# Sequence changes in a minibinder against YopT

The starting design is a 76-residue minibinder that pairs its strands with those of YopT, an uncharacterized protein from the SPbeta prophage of Bacillus subtilis. All structures and binding effects described here come from computation, not from experiment.

Target sequence: MAGYLNNIALNLEIVLKNKADSPEVSETLVTRICENLLLSKEVSFLKADGSVENFKLSDMEYEITNTEELPE

Starting design: HVLVRVRVRLRLNQLNDEPIEAFGVTVDPSDDPGRVTTIRFRIEADAYLDGDNWVLEVRSDDPDVPYPLIFTPAPN

A model of the two together, with the target as the first chain:
């Protein structure tokens, strides 16, 4: 019996909005979130039919590419 | 409010001998550990902590795509 893998390289551009007082504070918060995500062993997602797909997280990299302050 | 744009690259694996649908793409299983299906897309997400799990709650106009990504921490 051969072992088979579903092997995915998932490349995301994620936009996160938060209520930080400044871009510097916001980037610090996002960096902490991403550094915690790096420590994860598993990533799951819930499909529309209510089922869950579970994956082992074998590697993660992140880079903040842009930060914009919104007047609100 | 501040918008932060983050490029994230994840490598995900599961043992499975059947194709699955993930992230709007069919992923075919392989006995070659070097074979990787590459998926790219842009999401707007809210990030929050649910218990010990970080959740990226995807917001999208496409109902087939926006599933929350739930990150489970490594055990102690």
């Amino acid at each position: 019996m051969a072992g088979y893998l579903n092997n995915i390289a998932l490349n995301l551009e994620i936009v996160l909005k938060n209520k930080a007082d400044s871009p510097e504070v916001s980037e610090t918060l996002v960096t902490r979130i991403c550094e915690n995500l790096l420590l994860s062993k598993e990533v799951s997602f819930l499909k529309a039919d209510g089922s869950v797909e579970n994956f082992k997280l074998s590697d993660m990299e992140y880079e903040i590419t842009n930060t914009e302050e919104l007047p609100e | 409010h501040v918008l932060v744009r983050v490029r994230v690259r994840l490598r995900l694996n599961q043992l499975n001998d059947e194709p699955i649908e993930a992230f709007g793409v069919t992923v075919d299983p392989s006995d070659d550990p070097g074979r990787v299906t590459t998926i790219r897309f842009r999401i707007e997400a809210d990030a929050y902590l649910d218990g010990d799990n970080w959740v990226l709650e995807v917001r999208s106009d496409d109902p087939d795509v926006p599933y929350p990504l739930i990150f489970t921490p490594a055990p102690n």

The binder's long first strand runs between two target strands, making backbone hydrogen bonds with both, while its fourth and sixth strands pair with further strand edges. Nonpolar side chains, including binder Leu10, Leu12 and Phe23, meet a hydrophobic surface that includes target Leu10, Phe45, Phe55, Leu57 and Met60.

Each variant is built from and compared with the reference, meaning the best design so far. Its mutations carry forward only if it becomes the new reference.

## 1. What does A22L do in the second strand?

Prediction: Computed binding goes up, and this variant becomes the reference. Binder Ala22 touches only target Phe45, whereas leucine reaches both Phe45 and Phe55. The longer nonpolar side chain probably covers this aromatic patch more completely.

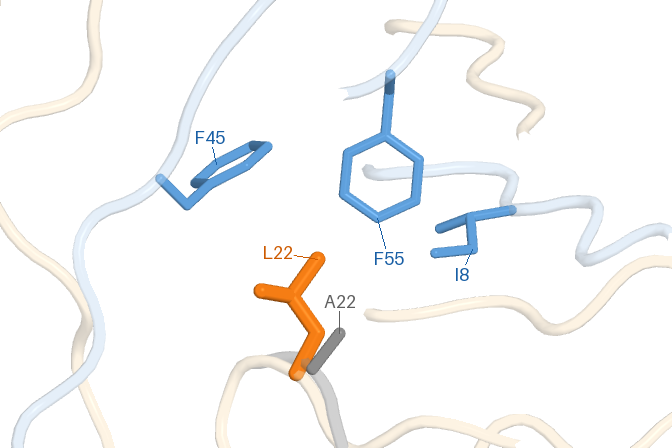
A22L beside target Ile8, Phe45 and Phe55, with the old side chain gray, the new one orange and target residues blue. In every panel, a dashed line is a polar contact in that particular model; some don't hold up in repeat predictions, and the text doesn't count them.

## 2. How does the loop mutation P19V fare?

Prediction: It is predicted to impair binding. Binder Pro19 rests against target Tyr4, while valine finds no lasting partner. Proline also restricts the backbone, so the cost may reflect a change in loop shape more than the loss of that one contact.

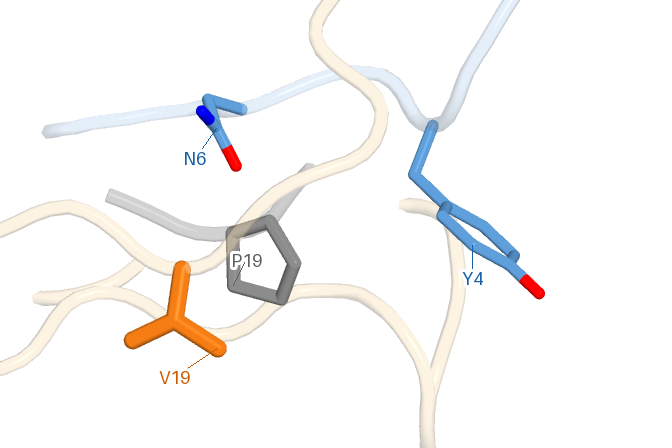
P19V with target Tyr4 and Asn6.

## 3. What happens with V8L/N13E/N16S?

Prediction: Computed binding goes down. In the first strand, binder Leu8 trades valine's contact with target Met60 for Tyr62, and Glu13 adds packing against target Lys56 and Ser58. In the following loop, Ser16 lacks the backbone hydrogen bond that Asn16 makes to target Tyr4. A looser loop could contribute, but the three effects cannot be separated.

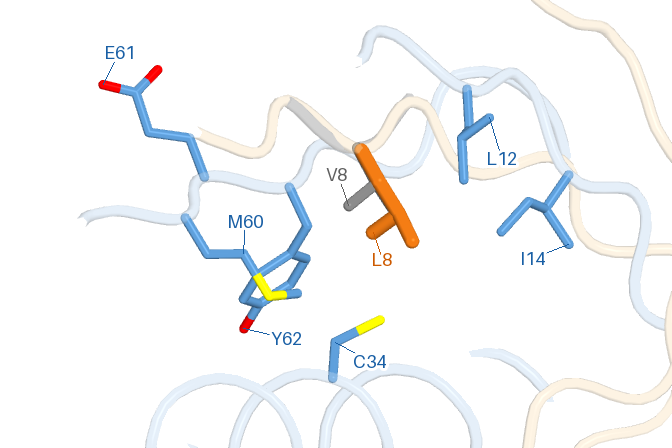
V8L among target Ile14, Met60 and Tyr62.

## 4. What is the effect of V8L/Q14V/L22P?

Prediction: The combination is predicted to impair binding. Binder Leu8 again exchanges target Met60 for Tyr62. Val14, in the same strand, cannot reproduce glutamine's side-chain hydrogen bonds to target Asn6, Glu53 and the Asn54 backbone. Pro22 still touches target Phe45 and Phe55, but proline lacks an amide hydrogen and often suits strands poorly. Either the lost polar contacts or a strained strand could matter.

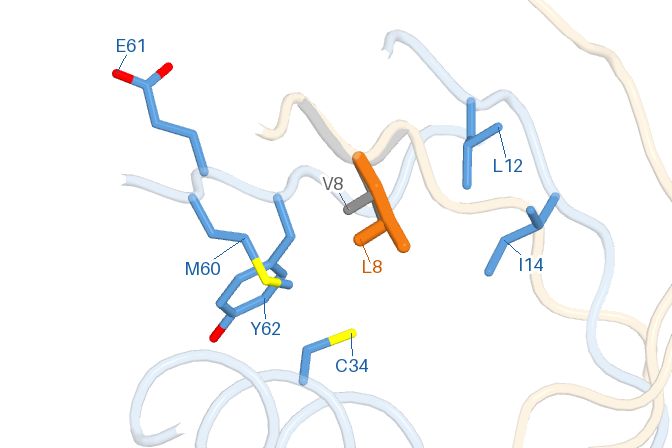
V8L with target Leu12, Ile14, Met60 and Tyr62.

## 5. How does the binder respond to L10V/F23E/T38F?

Prediction: Computed binding goes down sharply. Binder Val10 keeps its backbone pairing but loses leucine's packing against target Leu10, Leu57 and Met60. In a loop, Glu23 gives up phenylalanine's contacts with target Leu10, Leu12 and Phe45. Phe38, in the fourth strand, settles against target Asn11. Uncovering the hydrophobic surface from two directions is the likely problem, though no single mutation can be blamed.

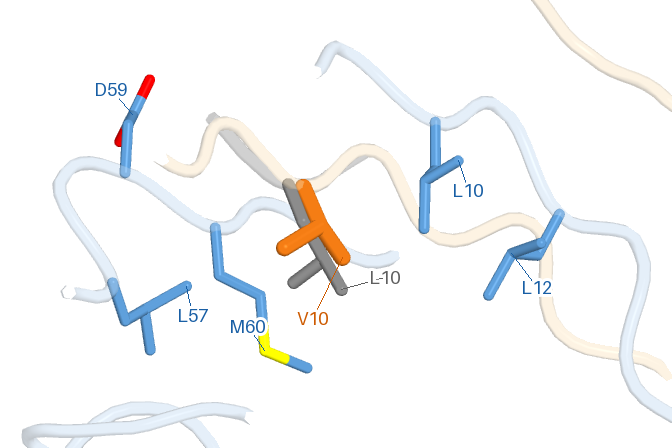
L10V facing target Leu10, Leu57 and Met60.

## 6. What follows from L12F/D17M/P19N?

Prediction: This set is predicted to impair binding severely. Binder Phe12 retains leucine's partners and adds target Ile8, but neighboring Asn13 loses its backbone bond to target Lys56. In the loop, Met17 reaches target Met1 and Asn19 lets go of target Tyr4. The ring may crowd a site that is already filled, and removing proline may unsettle the loop.

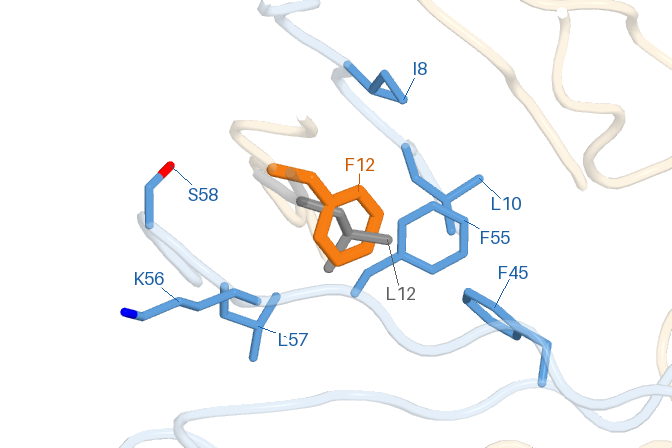
L12F among target Ile8, Leu10, Phe45, Phe55 and Leu57.

## 7. Where does V8L/R40D/F41R lead?

Prediction: Computed binding goes up, and all three mutations enter the reference. This time binder Leu8 reaches target Tyr62 while keeping both Ile14 and Met60. In the fourth strand, Asp40 hydrogen-bonds to target Asn11, where arginine merely packs, and Arg41 preserves the backbone bonds to target Asn11 and Glu13. Fuller packing and the new polar bond are plausible contributors, but neither is tested alone.

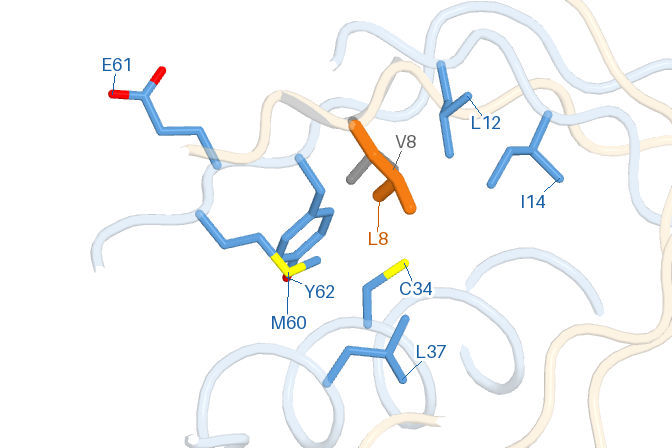
V8L surrounded by target Ile14, Leu37, Met60 and Tyr62.

## 8. How does V6Y/R35Y/A47L compare?

Prediction: Computed binding is about the same, so the reference stays. Binder Tyr6 extends from the first strand to target Ile14, Val30, Cys34 and Ile64. Tyr35 forms a backbone-mediated bond to target Asn7, and Leu47 touches target Ile33 as alanine does. Meanwhile, binder Val4 and Leu8 lose target Ile64 and Met60, respectively, suggesting that the added bulk mostly redistributes packing.

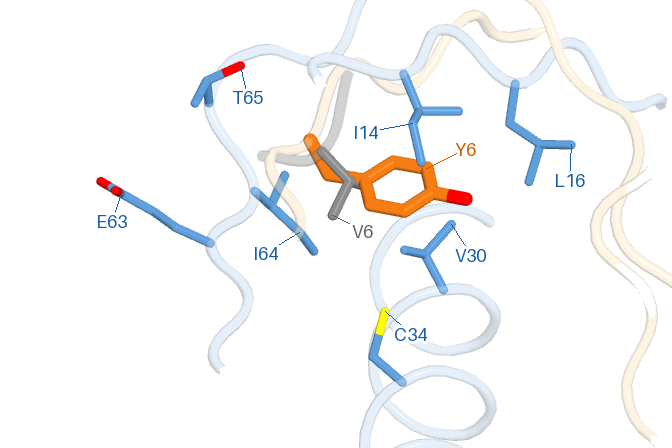
V6Y near target Ile14, Val30, Cys34 and Ile64.

## 9. What comes of N13R/Y67R/P68A?

Prediction: The trio is predicted to improve binding and is carried forward. Binder Arg13 keeps the backbone bond to target Lys56. In the sixth strand, Arg67 gains packing against target Leu46 and Ala48, while Ala68 loses proline's packing on Leu46 but retains the backbone bond. Binder Ser30, Asp31 and Pro33 also engage target Leu5, Tyr4 and Asn7. The benefit may be partly indirect, as the local contacts offer no clear explanation.

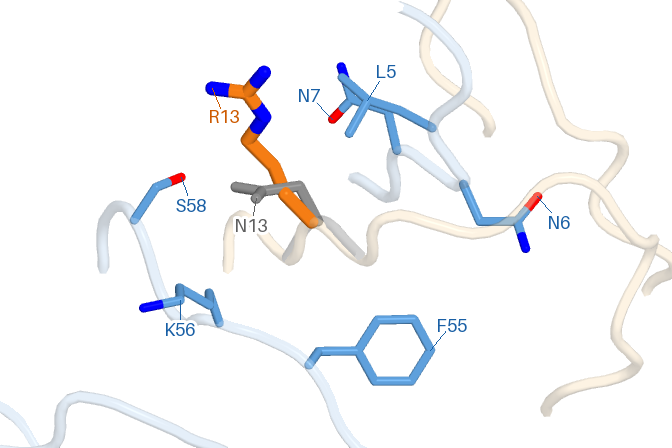
N13R alongside target Asn7, Lys56 and Ser58.

## 10. What does V2L do at the start of the first strand?

Prediction: Computed binding goes down. Binder Leu2 keeps target Ser26, loses Pro23 and picks up Ala20, Ser22 and Glu69. Farther away, binder Leu10 parts from target Met60, and the loop contacts of binder Ser30 and Asp31 disappear. The longer side chain may shift how the binder sits.

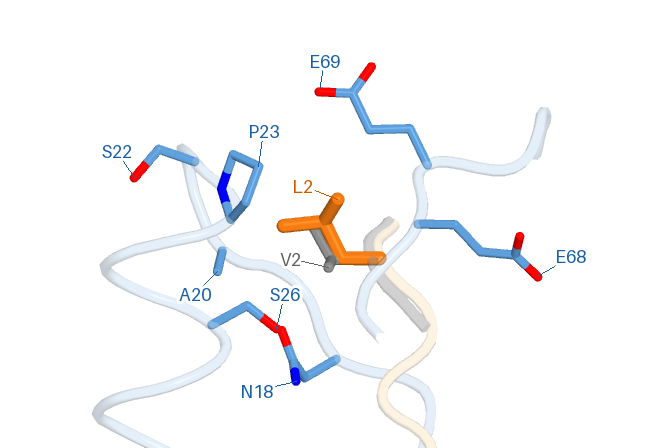
V2L with target Ala20, Ser22, Pro23, Ser26 and Glu69.

## 11. What is the result of R7Y/R13L/R41V?

Prediction: Computed binding holds roughly level. Binder Tyr7 gives up arginine's salt bridge to target Glu63 and lies against target Asn11, Leu12 and Glu13. Binder Arg9 takes over the bridge, which may compensate. Leu13 adds contacts with target Asn7 and Ser58, and all three positions, including Val41, keep their backbone pairing.

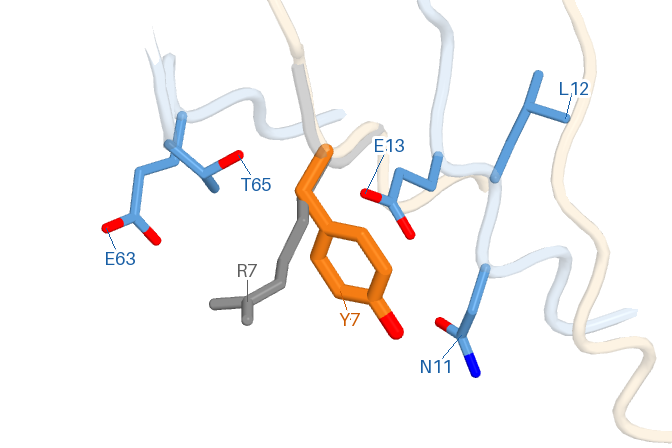
R7Y near target Asn11, Glu13 and Glu63.

## 12. How does the charge reversal R5E play out?

Prediction: Binding is predicted to be essentially unchanged. In the first strand, binder Glu5 sits near the like charges of target Glu13 and Glu68, but keeps its backbone bonds and adds a hydrogen bond to target Asn66. That bond and a new salt bridge from binder Arg7 to target Glu13 may offset the repulsion.

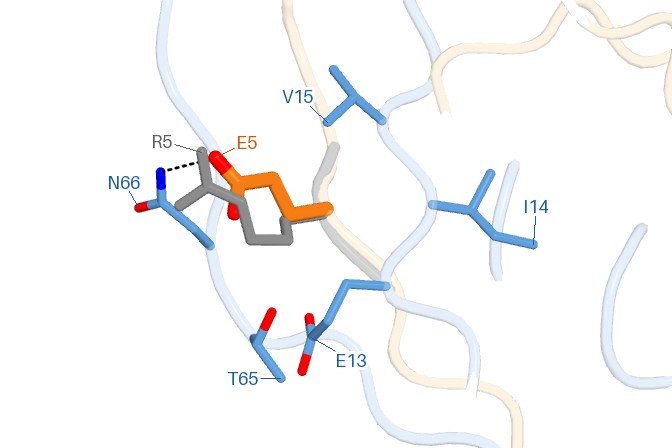
R5E beside target Glu13, Val15 and Asn66.

## 13. What happens with D17W/D32T/T72N?

Prediction: Computed binding barely moves. In the binder's loops, Trp17 loses aspartate's contact with target Tyr4 and only grazes the target's amino terminus, while position 32 has no stable partner either way. Asn72 maintains the sixth strand's backbone bonds to target Lys41 and Glu42. Binder Gln14 loses its side-chain bonds to target Asn6 and Glu53, so these may be dispensable.

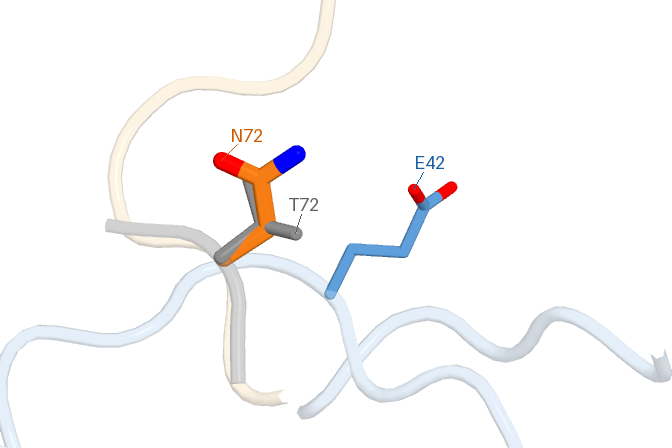
T72N next to target Glu42.

## 14. What does I20N do in the second strand?

Prediction: It is predicted to impair binding. Binder Ile20 lies against target Glu53 and Phe55. Asparagine gains a hydrogen bond to Glu53 but loses the aromatic ring. A polar bond that must compete with water probably cannot repay the lost hydrophobic contact.

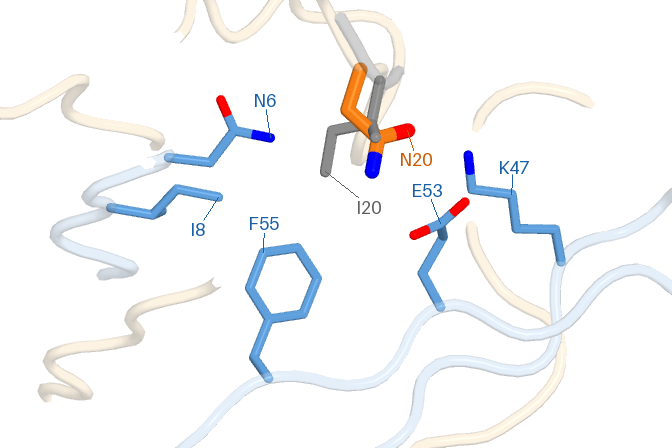
I20N facing target Glu53 and Phe55.

## 15. How does the loop mutation N16K fare?

Prediction: Computed binding stays about level. Binder Lys16 keeps the backbone bond to target Tyr4 and adds a salt bridge to target Glu53. An ion pair on a loop may be worth little, or losses elsewhere, such as binder Leu12's contact with target Leu57, may cancel it.

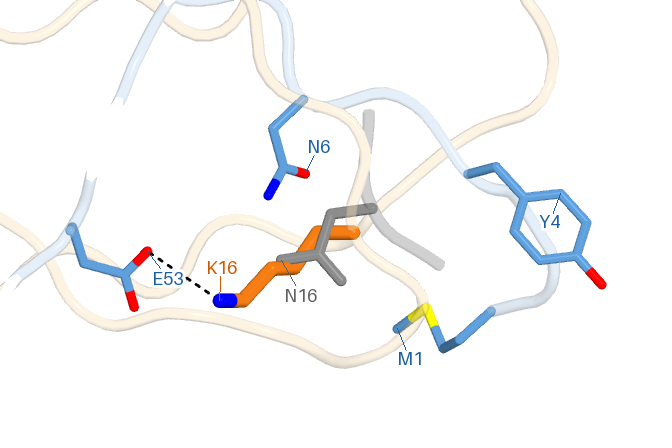
N16K with target Tyr4 and Glu53.

## 16. What is the effect of V6F/E18L/R67L?

Prediction: Computed binding goes down. Binder Phe6 gains packing against target Ile14, Leu16, Val30, Cys34 and Ile64, while binder Val4 loses Ile64. In the loop, Leu18 lacks Glu18's backbone-mediated bond to target Asn6. Leu67 keeps arginine's contacts and adds target Lys47. Since a similar ring at position 6 is tolerated in variant 8, bulk there is not a sufficient explanation, and the cause remains unresolved.

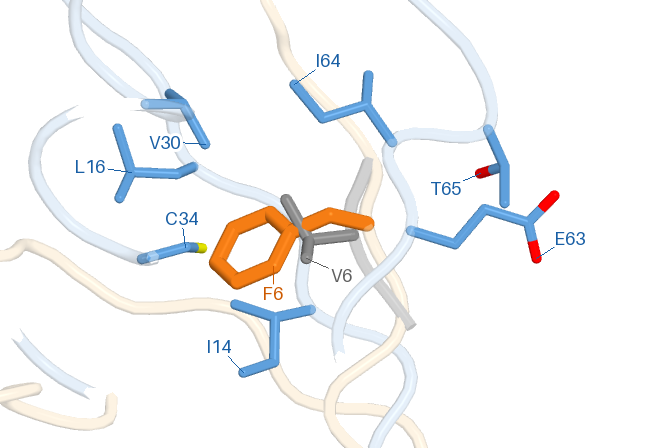
V6F among target Ile14, Leu16, Val30, Cys34 and Ile64.

## Which design ranks highest overall?

Variant 9 does, carrying V8L/N13R/A22L/R40D/F41R/Y67R/P68A. Its predicted binding is far better than that of the starting design, and its interface is modelled with confidence.

Final design: HVLVRVRLRLRLRQLNDEPIELFGVTVDPSDDPGRVTTIDRRIEADAYLDGDNWVLEVRSDDPDVPRALIFTPAPN

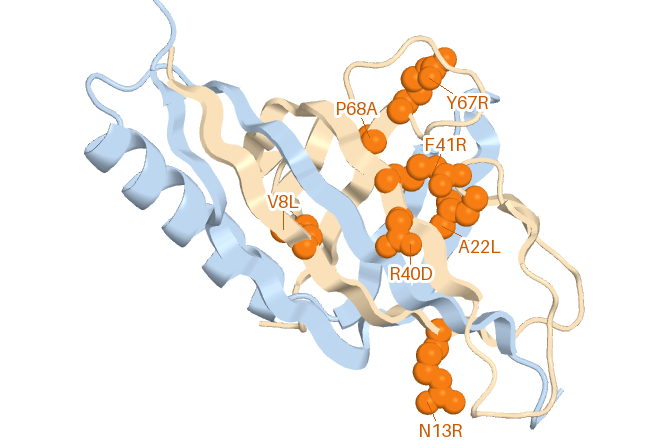
The final complex, with the target pale blue, the binder pale orange and side chains that differ from the start as orange spheres.

## What does YopT want from a binder?

The predictions favor extensive backbone pairing through the binder's first, fourth and sixth strands, supported by well-fitted nonpolar side chains. The clearest evidence concerns target Phe45 and Phe55, where single mutations favor leucine over alanine at binder position 22 and isoleucine over asparagine at 20. They also support keeping binder Val2 and Pro19.

Evidence from combined mutations favors binder Leu10, Leu12 and Phe23 over the hydrophobic surface. Binder Leu8, the hydrogen-bonding Asp40 and the long Arg67 belong to favorable sets, without individual credit. Positions 5, 7, 13 and 41 appear to accept quite different side chains while their backbone pairing persists.

The predictions argue against shrinking the central nonpolar side chains or making them polar, and suggest caution with a ring at 12 or proline at 22. Extra contacts alone are a poor guide: neither the variants with an aromatic residue at 6 nor the one with a salt bridge from 16 improve computed binding.